# Antibody Fv designs against a Streptomyces DUF4232 protein

A lysine on a short loop between two strands is the most distinctive residue of this site on a DUF4232 domain-containing protein from Streptomyces. All structures and outcomes here were computed predictions, untested by experiment.

Target: MLSLAVLLGTVACGGHDSAANCGTSHLRWRLTRLTDKRPGAPAAMLTARNTGSQACALDGVPELDAQVGKAQGTTSKPKKGKAHRVVLDSGRTIDFPVFYDPHLAPDGYCFITADLDPSLYVTPPHPARHDYGASTQLTDAKGHHLKAQICEDTIQIGPPQPR

Starting Fv: VH: EVQLQQSGPDLVKPGASVKISCKTSGYNLTDYWTHWVKQSHGKSLEWIGGILPEYDYKSYNQKFKDKATMTVDKSSSTGYMELRSLTSEDSAVYYCTRTWLNRYSDNGKEYWGQGTLVTVSS VL: DIQMTQTTSSLSASLGDRVTITCSASQGVKIRLNWYQQKPDGTVKLLIYYVIFLQSGVPSRFSGSGSGTDYSLTISNLEPEDIATYYCQQGKTRPLTFGGGTKLEIK

Predicted starting complex, target first:
Amino acid sequence: MLSLAVLLGTVACGGHDSAANCGTSHLRWRLTRLTDKRPGAPAAMLTARNTGSQACALDGVPELDAQVGKAQGTTSKPKKGKAHRVVLDSGRTIDFPVFYDPHLAPDGYCFITADLDPSLYVTPPHPARHDYGASTQLTDAKGHHLKAQICEDTIQIGPPQPR
Amino acid sequence: EVQLQQSGPDLVKPGASVKISCKTSGYNLTDYWTHWVKQSHGKSLEWIGGILPEYDYKSYNQKFKDKATMTVDKSSSTGYMELRSLTSEDSAVYYCTRTWLNRYSDNGKEYWGQGTLVTVSS
Amino acid sequence: DIQMTQTTSSLSASLGDRVTITCSASQGVKIRLNWYQQKPDGTVKLLIYYVIFLQSGVPSRFSGSGSGTDYSLTISNLEPEDIATYYCQQGKTRPLTFGGGTKLEIK
Repeated sequence: MLSLAVLLGTVACGGHDSAANCGTSHLRWRLTRLTDKRPGAPAAMLTARNTGSQACALDGVPELDAQVGKAQGTTSKPKKGKAHRVVLDSGRTIDFPVFYDPHLAPDGYCFITADLDPSLYVTPPHPARHDYGASTQLTDAKGHHLKAQICEDTIQIGPPQPR
Repeated sequence: EVQLQQSGPDLVKPGASVKISCKTSGYNLTDYWTHWVKQSHGKSLEWIGGILPEYDYKSYNQKFKDKATMTVDKSSSTGYMELRSLTSEDSAVYYCTRTWLNRYSDNGKEYWGQGTLVTVSS
Repeated sequence: DIQMTQTTSSLSASLGDRVTITCSASQGVKIRLNWYQQKPDGTVKLLIYYVIFLQSGVPSRFSGSGSGTDYSLTISNLEPEDIATYYCQQGKTRPLTFGGGTKLEIK
């Protein structure tokens, strides 16, 4: 149902229920190492910022892809828990916990993210056609690029964290 | 110039093993993934697995985990793939290939060996 | 495993033609879709990586397109050296898998 305010072009009349899904061109991602080493704690936090002028929706968790060369990669799975639809206002941020196993198994492999070579990509949930995501790199709290060891197909992304 | 030169054709009996070599030149074998690919006569390509010597990484297609073993001899710049317990279904051409480490490398060319025919026959 | 399907196994065309070879995946593969050429002598080379990018040395008459589960390779101005079998390949999820191939013949 289209409101009269949409005909007049005001964003306020569209409300949160009508917000379009966030696209890569209007998001900036940051992946920050977490230092909590307790069992079950997330390894990193993935932060999205809405850099567009309009509110947009995130319905579910993003996908994080680690890749090694042209022919090989691994894609995150949602961790258990319901990720409710969230409308992200212009300029605002939202955080998603990221989990992965850094432990190399016998006859196994890991992806090691490189300082100078983007090997991590993030795609918002429900991406538009031809939205292939954006590169990101793991950083510390000061923004220094870090290497991450991500072994096998172990990446999971949990529901957004409360601030 | 980058080259991957594979060993010549092998005729082998069922139940035996064969070890295919992939001698490399023009680059440092330890810095790149080497993949192995199977192609049965008249059929498509099947990925067997890959090895990255720098970190001692291996990644196998589960279908081939009990059939194939990949190794590298760094001193001779040669990769190897051993196929064991051969049956007629293992008769195929086998390729080694070098892929690049990342998506954005300006030198991200992929190179393939010429193929090695393995024929399993009684 | 992600199944890659090329429903056209063989295709004949004339020199100078524009041909399109299609490929579908059993689930979305995003940008992780590549195209390979295998000449009759068995020589294999990468043509296109990540859906649209030409490998160095590949003529510009080759192009790729697609998203989600449906992808295509287009060859414009077909030349004699384009006689080959063309395979799509996905790299999103292990095991890496190839389509069944489309053999291109020039009549």

Binder residues carry H: for the heavy chain or L: for the light, numbered sequentially along each chain. Target residues have no prefix.

## The heavy-chain loops and CDR-L1

Design 1 made H:G108N in CDR-H3, where the glycine had no steady target contact. It ranked worse than the start. No reliable pose emerged, so contacts could not explain why; the loop may have needed glycine's flexibility.

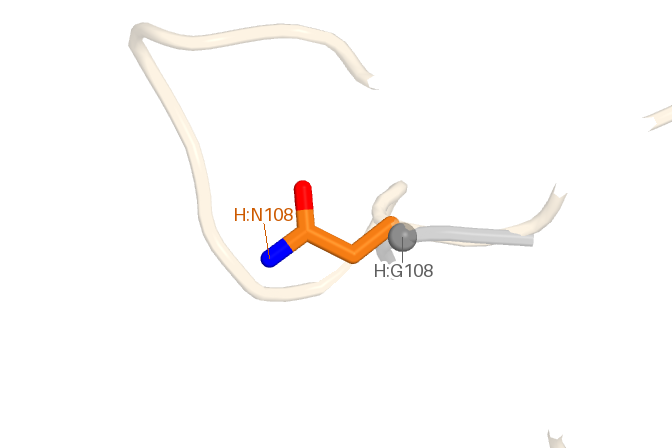
H:G108N laid onto the earlier pose, with the old side chain gray and the new orange; target residues, blue in close-ups, are too distant to appear. The close-ups each come from a single predicted structure, whose polar contacts are dashed; some don't hold up in repeat predictions, and the text doesn't count them.

Design 2 paired H:H35L with H:Y55T. H:His35 had grazed Gln72, and H:Tyr55 had rested against Ile112. The pair ranked worse, and the model could not place the binder with confidence. Losing a polar neighbour for Gln72 or a ring against Ile112 could each have mattered.

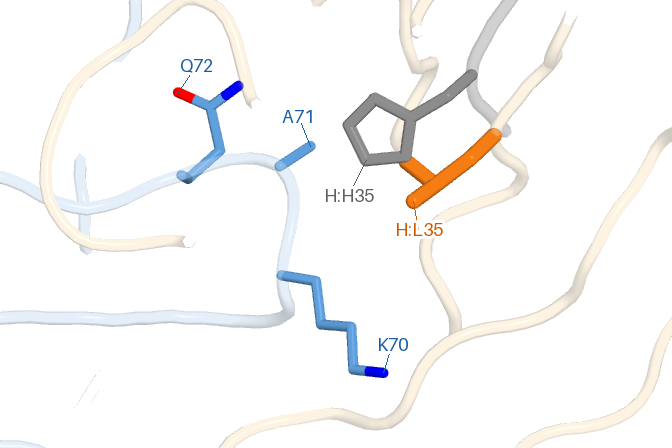
H:H35L with Lys70, Ala71 and Gln72.

Design 3 combined H:W33T and L:K30Y. The tryptophan had lain against Val68 and Gln72, while the lysine formed salt bridges with Glu63 and Asp65. This ranked far worse, again without a dependable pose. Giving up both a broad ring and a complementary charge was the likely cause.

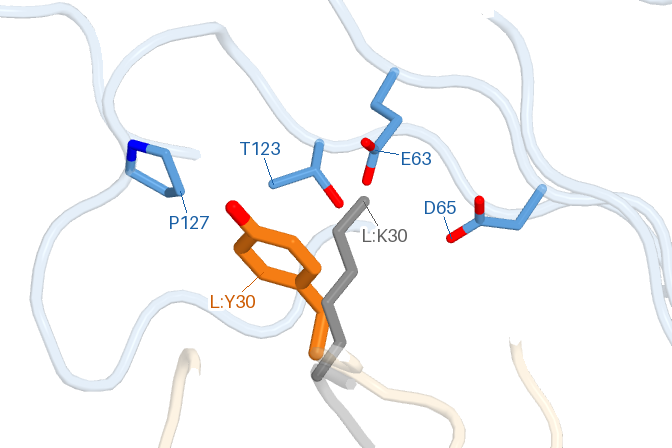
L:K30Y with Glu63, Asp65, Thr123 and Pro127.

In design 4, H:L101P replaced a leucine that brushed Val68, Gly69 and Asp117, and L:R32F an arginine hydrogen-bonded to Gln67. It ranked far better and became the best design so far, carrying both mutations forward. L:Phe32 lay across Asp65, Gln67 and Tyr121, and L:Lys30 gained contact with Thr123. The flat ring probably suited this strand surface, though the proline, without steady contacts, may have helped by stiffening CDR-H3.

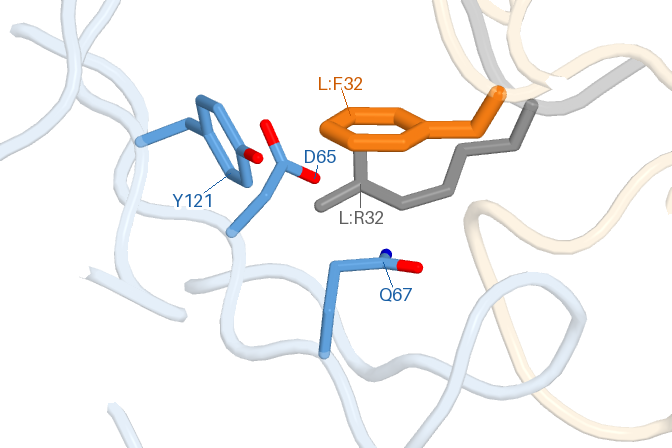
L:R32F with Asp65, Gln67 and Tyr121.

## Around the Lys70 loop

Design 5 tested H:W100S alone, removing a CDR-H3 ring that covered Gly69 and Lys70. It ranked worse than design 4. Serine hydrogen-bonded to Lys70, but the backbone bond from L:Gly91 to Gly73 disappeared. In this setting, the small polar group apparently did not make up for the lost packing.

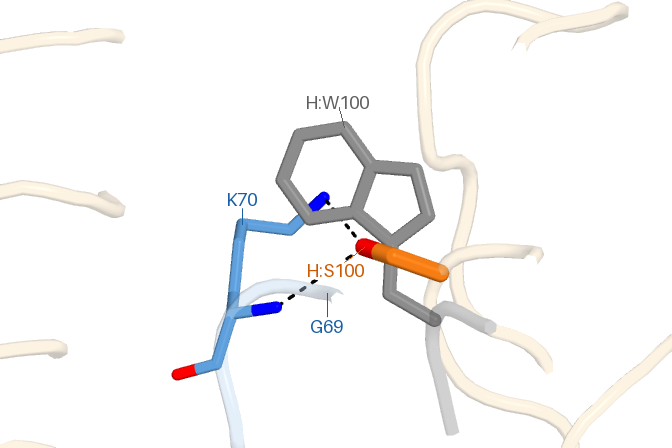
H:W100S with Gly69 and Lys70.

Design 6 introduced H:W33T, H:W100F, H:Y104E and L:F32V. The old rings had touched, respectively, Val68; Gly69 and Lys70; Asp117; and Asp65, Gln67 and Tyr121. The result ranked far worse. The pose shifted, with H:Thr33 bonding to Asp117 and H:Glu104 to Ser135, while H:Tyr57 left Leu104, Tyr109 and Cys110. L:Val32 merely grazed Lys70. Shrinking so many aromatic side chains together probably unseated the binder.

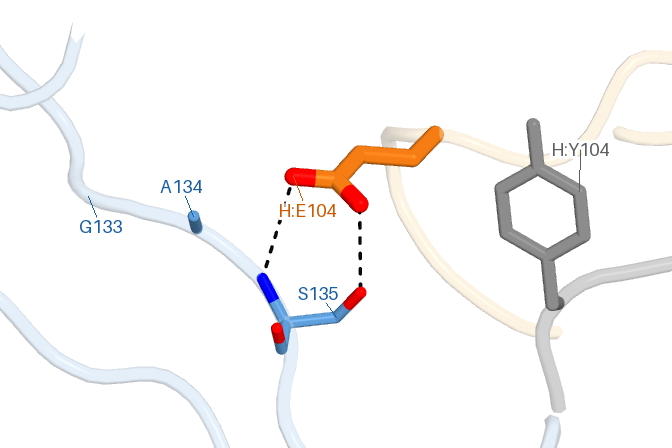
H:Y104E with Gly133, Ala134 and Ser135, the old binder laid onto the new pose.

Design 7 made L:Q90W at a CDR-L3 position with no steady target contact. It ranked far worse. Tryptophan did not engage the target either, and L:Lys30, L:Phe32 and L:Tyr50 lost their packing on Thr123, Tyr121 and Lys70, respectively. Its bulk may have displaced the neighbouring loops.

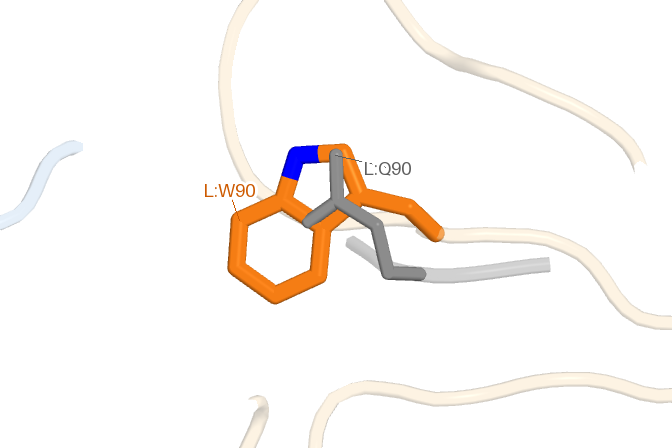
L:Q90W, with no target residue near enough to draw.

## CDR-L3 and the surrounding contacts

Design 8 brought together H:Y57Q, H:W100S, L:V51L and L:K92R. H:Tyr57 had spanned Leu104, Tyr109, Cys110 and Ile112, and H:Trp100 had covered Gly69 and Lys70. L:Val51 had skimmed Tyr132, while L:Lys92 engaged Glu63, Asp65, Thr74 and Thr75. The combination ranked better, and all four mutations passed into the new best design so far.

H:Gln57 bonded to the Cys110 backbone, L:Leu51 reached further onto Tyr132, and L:Arg92 held Glu63 and Thr75. H:Ser100 hardly met the target, but H:His35 gained a bond to Gln72 and L:Asn34 one to the Lys70 backbone. No single mutation could be credited, and since H:W100S alone had ranked worse, its partners may have offset it.

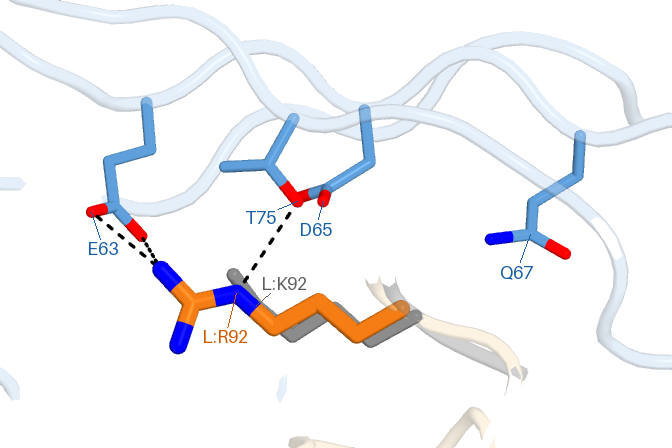
L:K92R with Glu63, Asp65, Gln67 and Thr75.

Design 9 comprised H:W33F, H:S105D, H:N107D and L:G91S. H:Trp33 had touched Tyr109, H:Ser105 Asp117, and H:Asn107, faintly, Lys70; the L:Gly91 backbone had bonded to Gln67 and Gly73. It ranked about level with design 8, which stayed in place. H:Phe33 contacted Val68, Ala71 and Tyr109, neither aspartate found a partner, and L:Ser91 kept only the Gly73 bond. Gains and losses may have cancelled.

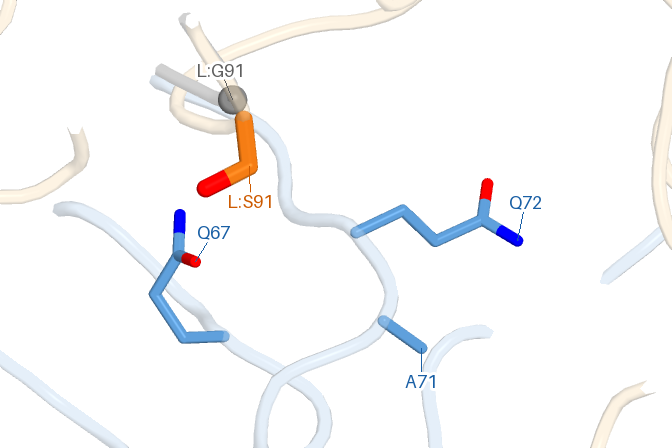
L:G91S with Gln67, Ala71 and Gln72.

H:S105K and L:R94S made up design 10. The serine had sat against Asp117, and the arginine had lightly touched Gly73 and Tyr109. This design ranked worse. H:Lys105 formed no salt bridge to Asp117, L:Ser94 only grazed Gly73, and H:His35 lost its bond to Gln72. The shorter residue at L:94 perhaps gave less support near Tyr109.

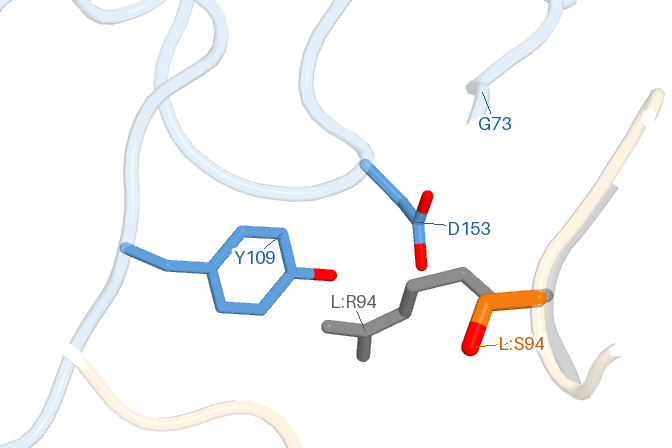
L:R94S with Gly73, Tyr109 and Asp153.

Design 11 used H:S100R and L:G91R, replacing a serine at the fringe of Gly69 and Lys70 and the glycine bonded to Gln67 and Gly73. It also ranked worse. L:Arg91 kept those bonds and added others to the Lys70 and Ala71 backbone, but L:Asn34 and L:Tyr50 lost contacts there. H:Arg100 put a positive charge beside Lys70. Repulsion, crowding or both were plausible causes.

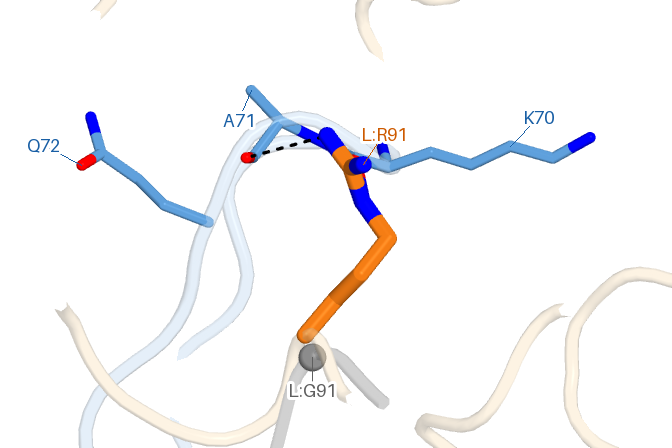
L:G91R with Lys70, Ala71 and Gln72.

## CDR-H3 and CDR-L2 beside Gly69

Design 12 joined H:S105T to L:Y50F. H:Ser105 had contacted Asp117, while L:Tyr50 bonded to the Gly69 backbone and lay against Lys70 and Ala71. The changes ranked worse than design 8. Threonine scarcely reached Asp117, and phenylalanine retained only Lys70. The missing hydroxyl and its backbone bond offered the simplest explanation, though this was not tested alone.

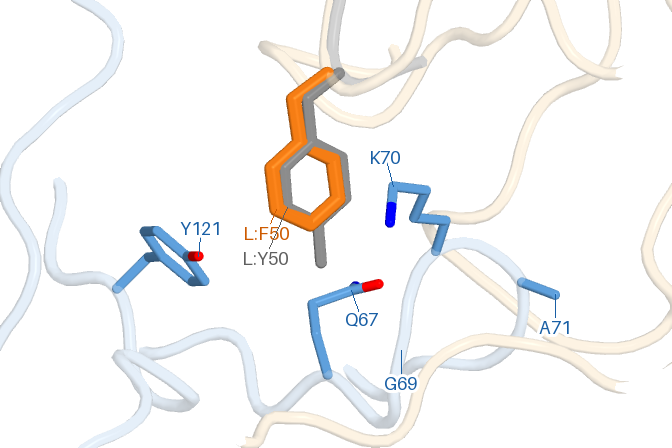
L:Y50F with Gln67, Gly69, Lys70, Ala71 and Tyr121.

Design 13 carried only H:N102K. The asparagine had touched Val68 and bonded to the Cys110 backbone. Lysine ranked better, making this the best design so far. It only brushed Gly69 and Asp117, so direct contacts did not explain the gain. A positive charge near Asp117 may have helped.

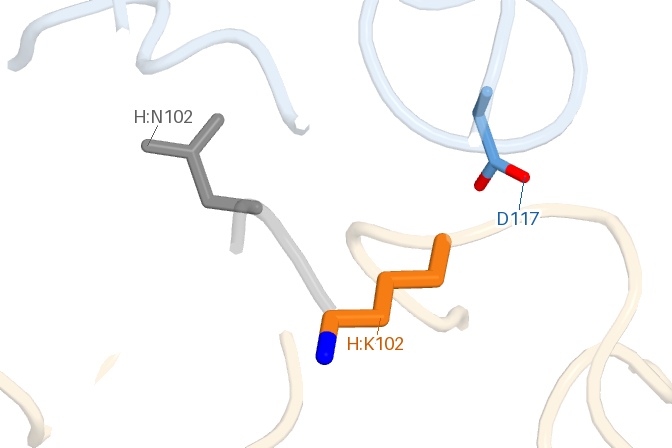
H:N102K with Asp117, the old binder laid onto the new pose.

## CDR-L3 along the Gln72 strand

Design 14 made L:G91L and L:R94Y. The glycine had backbone bonds to Gln67 and Gly73, and the arginine bonded to Gln72 while lying against Tyr109 and Phe111. It ranked far worse than design 13. L:Leu91 pressed on Lys70 and Ala71 and lost the Gly73 bond. L:Tyr94 kept the aromatic contacts but not the Gln72 bond, and H:Lys58 lost its salt bridge to Asp107. Added packing seemed a poor substitute for these polar links.

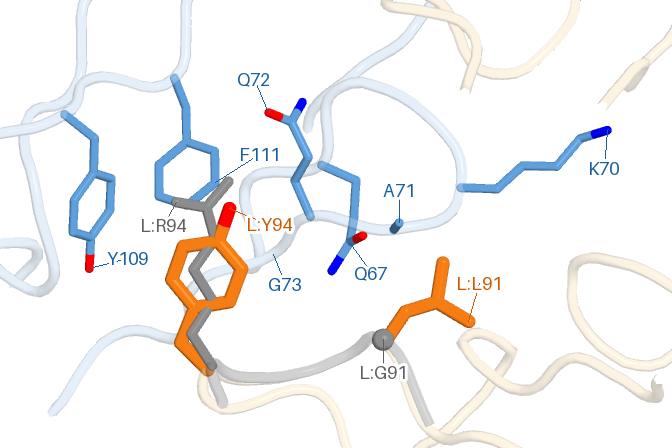
L:R94Y and L:G91L with Gln67, Lys70, Ala71, Gln72, Gly73, Tyr109 and Phe111.

Design 15 coupled L:G91S, at the same glycine, with L:R92K, whose arginine had engaged Glu63, Asp65, Thr74 and Thr75. The design ranked worse. Serine preserved the backbone bonds and lysine the salt bridges, but the Thr74 bond went, as did those from H:His35 and H:Thr99 to Gln72. Even a small side chain at L:91 may have nudged this strand, although design 9 had tolerated it among other changes.

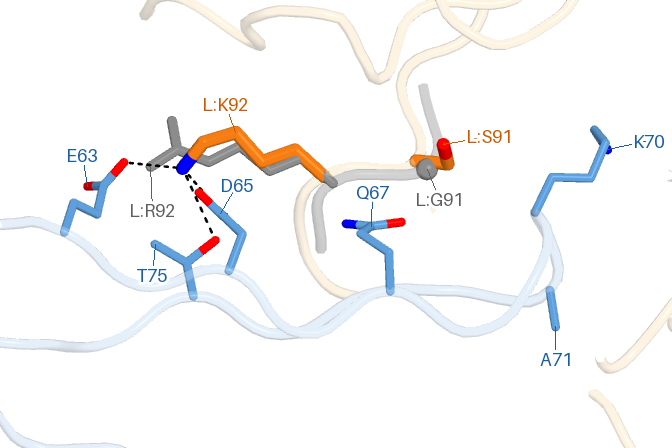
L:R92K and L:G91S with Glu63, Asp65, Gln67, Lys70, Ala71 and Thr75.

In design 16, H:W33Y changed a ring that skimmed Gln72 and Tyr109, and L:L96G removed a side chain resting on Gln72. Together they ranked worse. H:Tyr33 met Val68 and Gln72, L:Gly96 bonded to the Ala71 backbone, and H:Trp47 came against Ala71 and Gln72. The space left by leucine may have let the interface resettle, costing the salt bridge from H:Lys58 to Asp107.

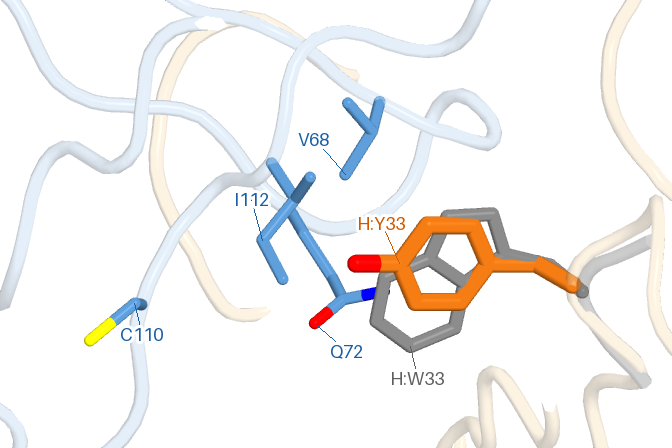
H:W33Y with Val68, Gln72, Cys110 and Ile112, the old binder laid onto the new pose.

Design 17 tested L:R92K alone, at the arginine contacting Glu63, Asp65, Thr74 and Thr75. Its rank was essentially unchanged, and the mutation was not kept. Lysine held the same partners, suggesting that either long cation served and that L:G91S was the likelier source of design 15's drop.

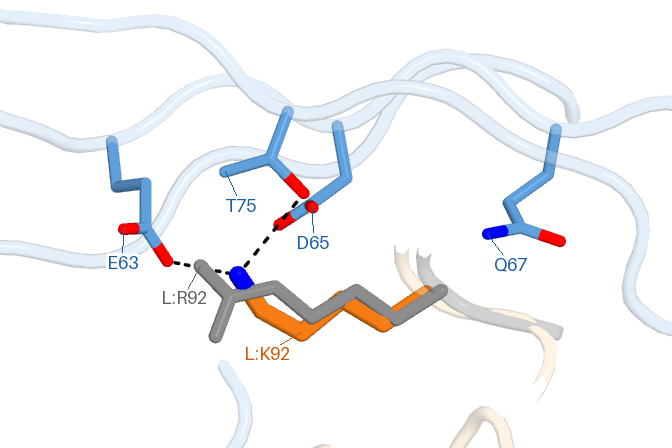
L:R92K with Glu63, Asp65, Gln67 and Thr75.

## The whole interface

Design 13 was the best overall, ranking far better than the start with a confidently predicted interface. It carried H:Y57Q, H:W100S, H:L101P, H:N102K, L:R32F, L:V51L and L:K92R.

Its sequence: VH: EVQLQQSGPDLVKPGASVKISCKTSGYNLTDYWTHWVKQSHGKSLEWIGGILPEYDQKSYNQKFKDKATMTVDKSSSTGYMELRSLTSEDSAVYYCTRTSPKRYSDNGKEYWGQGTLVTVSS VL: DIQMTQTTSSLSASLGDRVTITCSASQGVKIFLNWYQQKPDGTVKLLIYYLIFLQSGVPSRFSGSGSGTDYSLTISNLEPEDIATYYCQQGRTRPLTFGGGTKLEIK

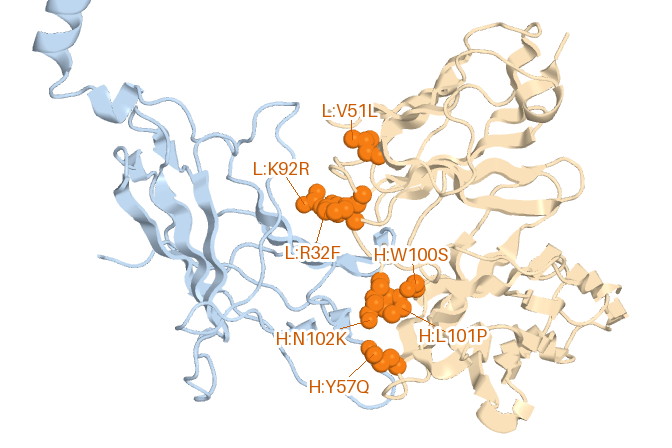
The final complex, with the target pale blue, the binder pale orange and side chains changed from the start as orange spheres.

The predictions favored positive side chains at L:30 and L:92 against Glu63 and Asp65, and at H:58 against Asp107. They favored an aromatic ring at L:32 over Gln67 and Tyr121, with aliphatic residues at L:31 and L:51 against Tyr132. The Lys70 loop was best met by tyrosine at L:50, offering both packing and a backbone bond. Gln72 sat among polar partners at H:35, H:99 and L:94, with leucine at L:96, while H:Gln57 bonded to the Cys110 backbone. In CDR-H3, lysine was preferred to asparagine at H:102.

Many of these preferences were inferred from combined mutations. On that evidence, the predictions argued for keeping glycine at L:91 and H:108, and against bulk at L:90, threonine in place of the ring at H:33, and a positive charge at H:100 beside Lys70.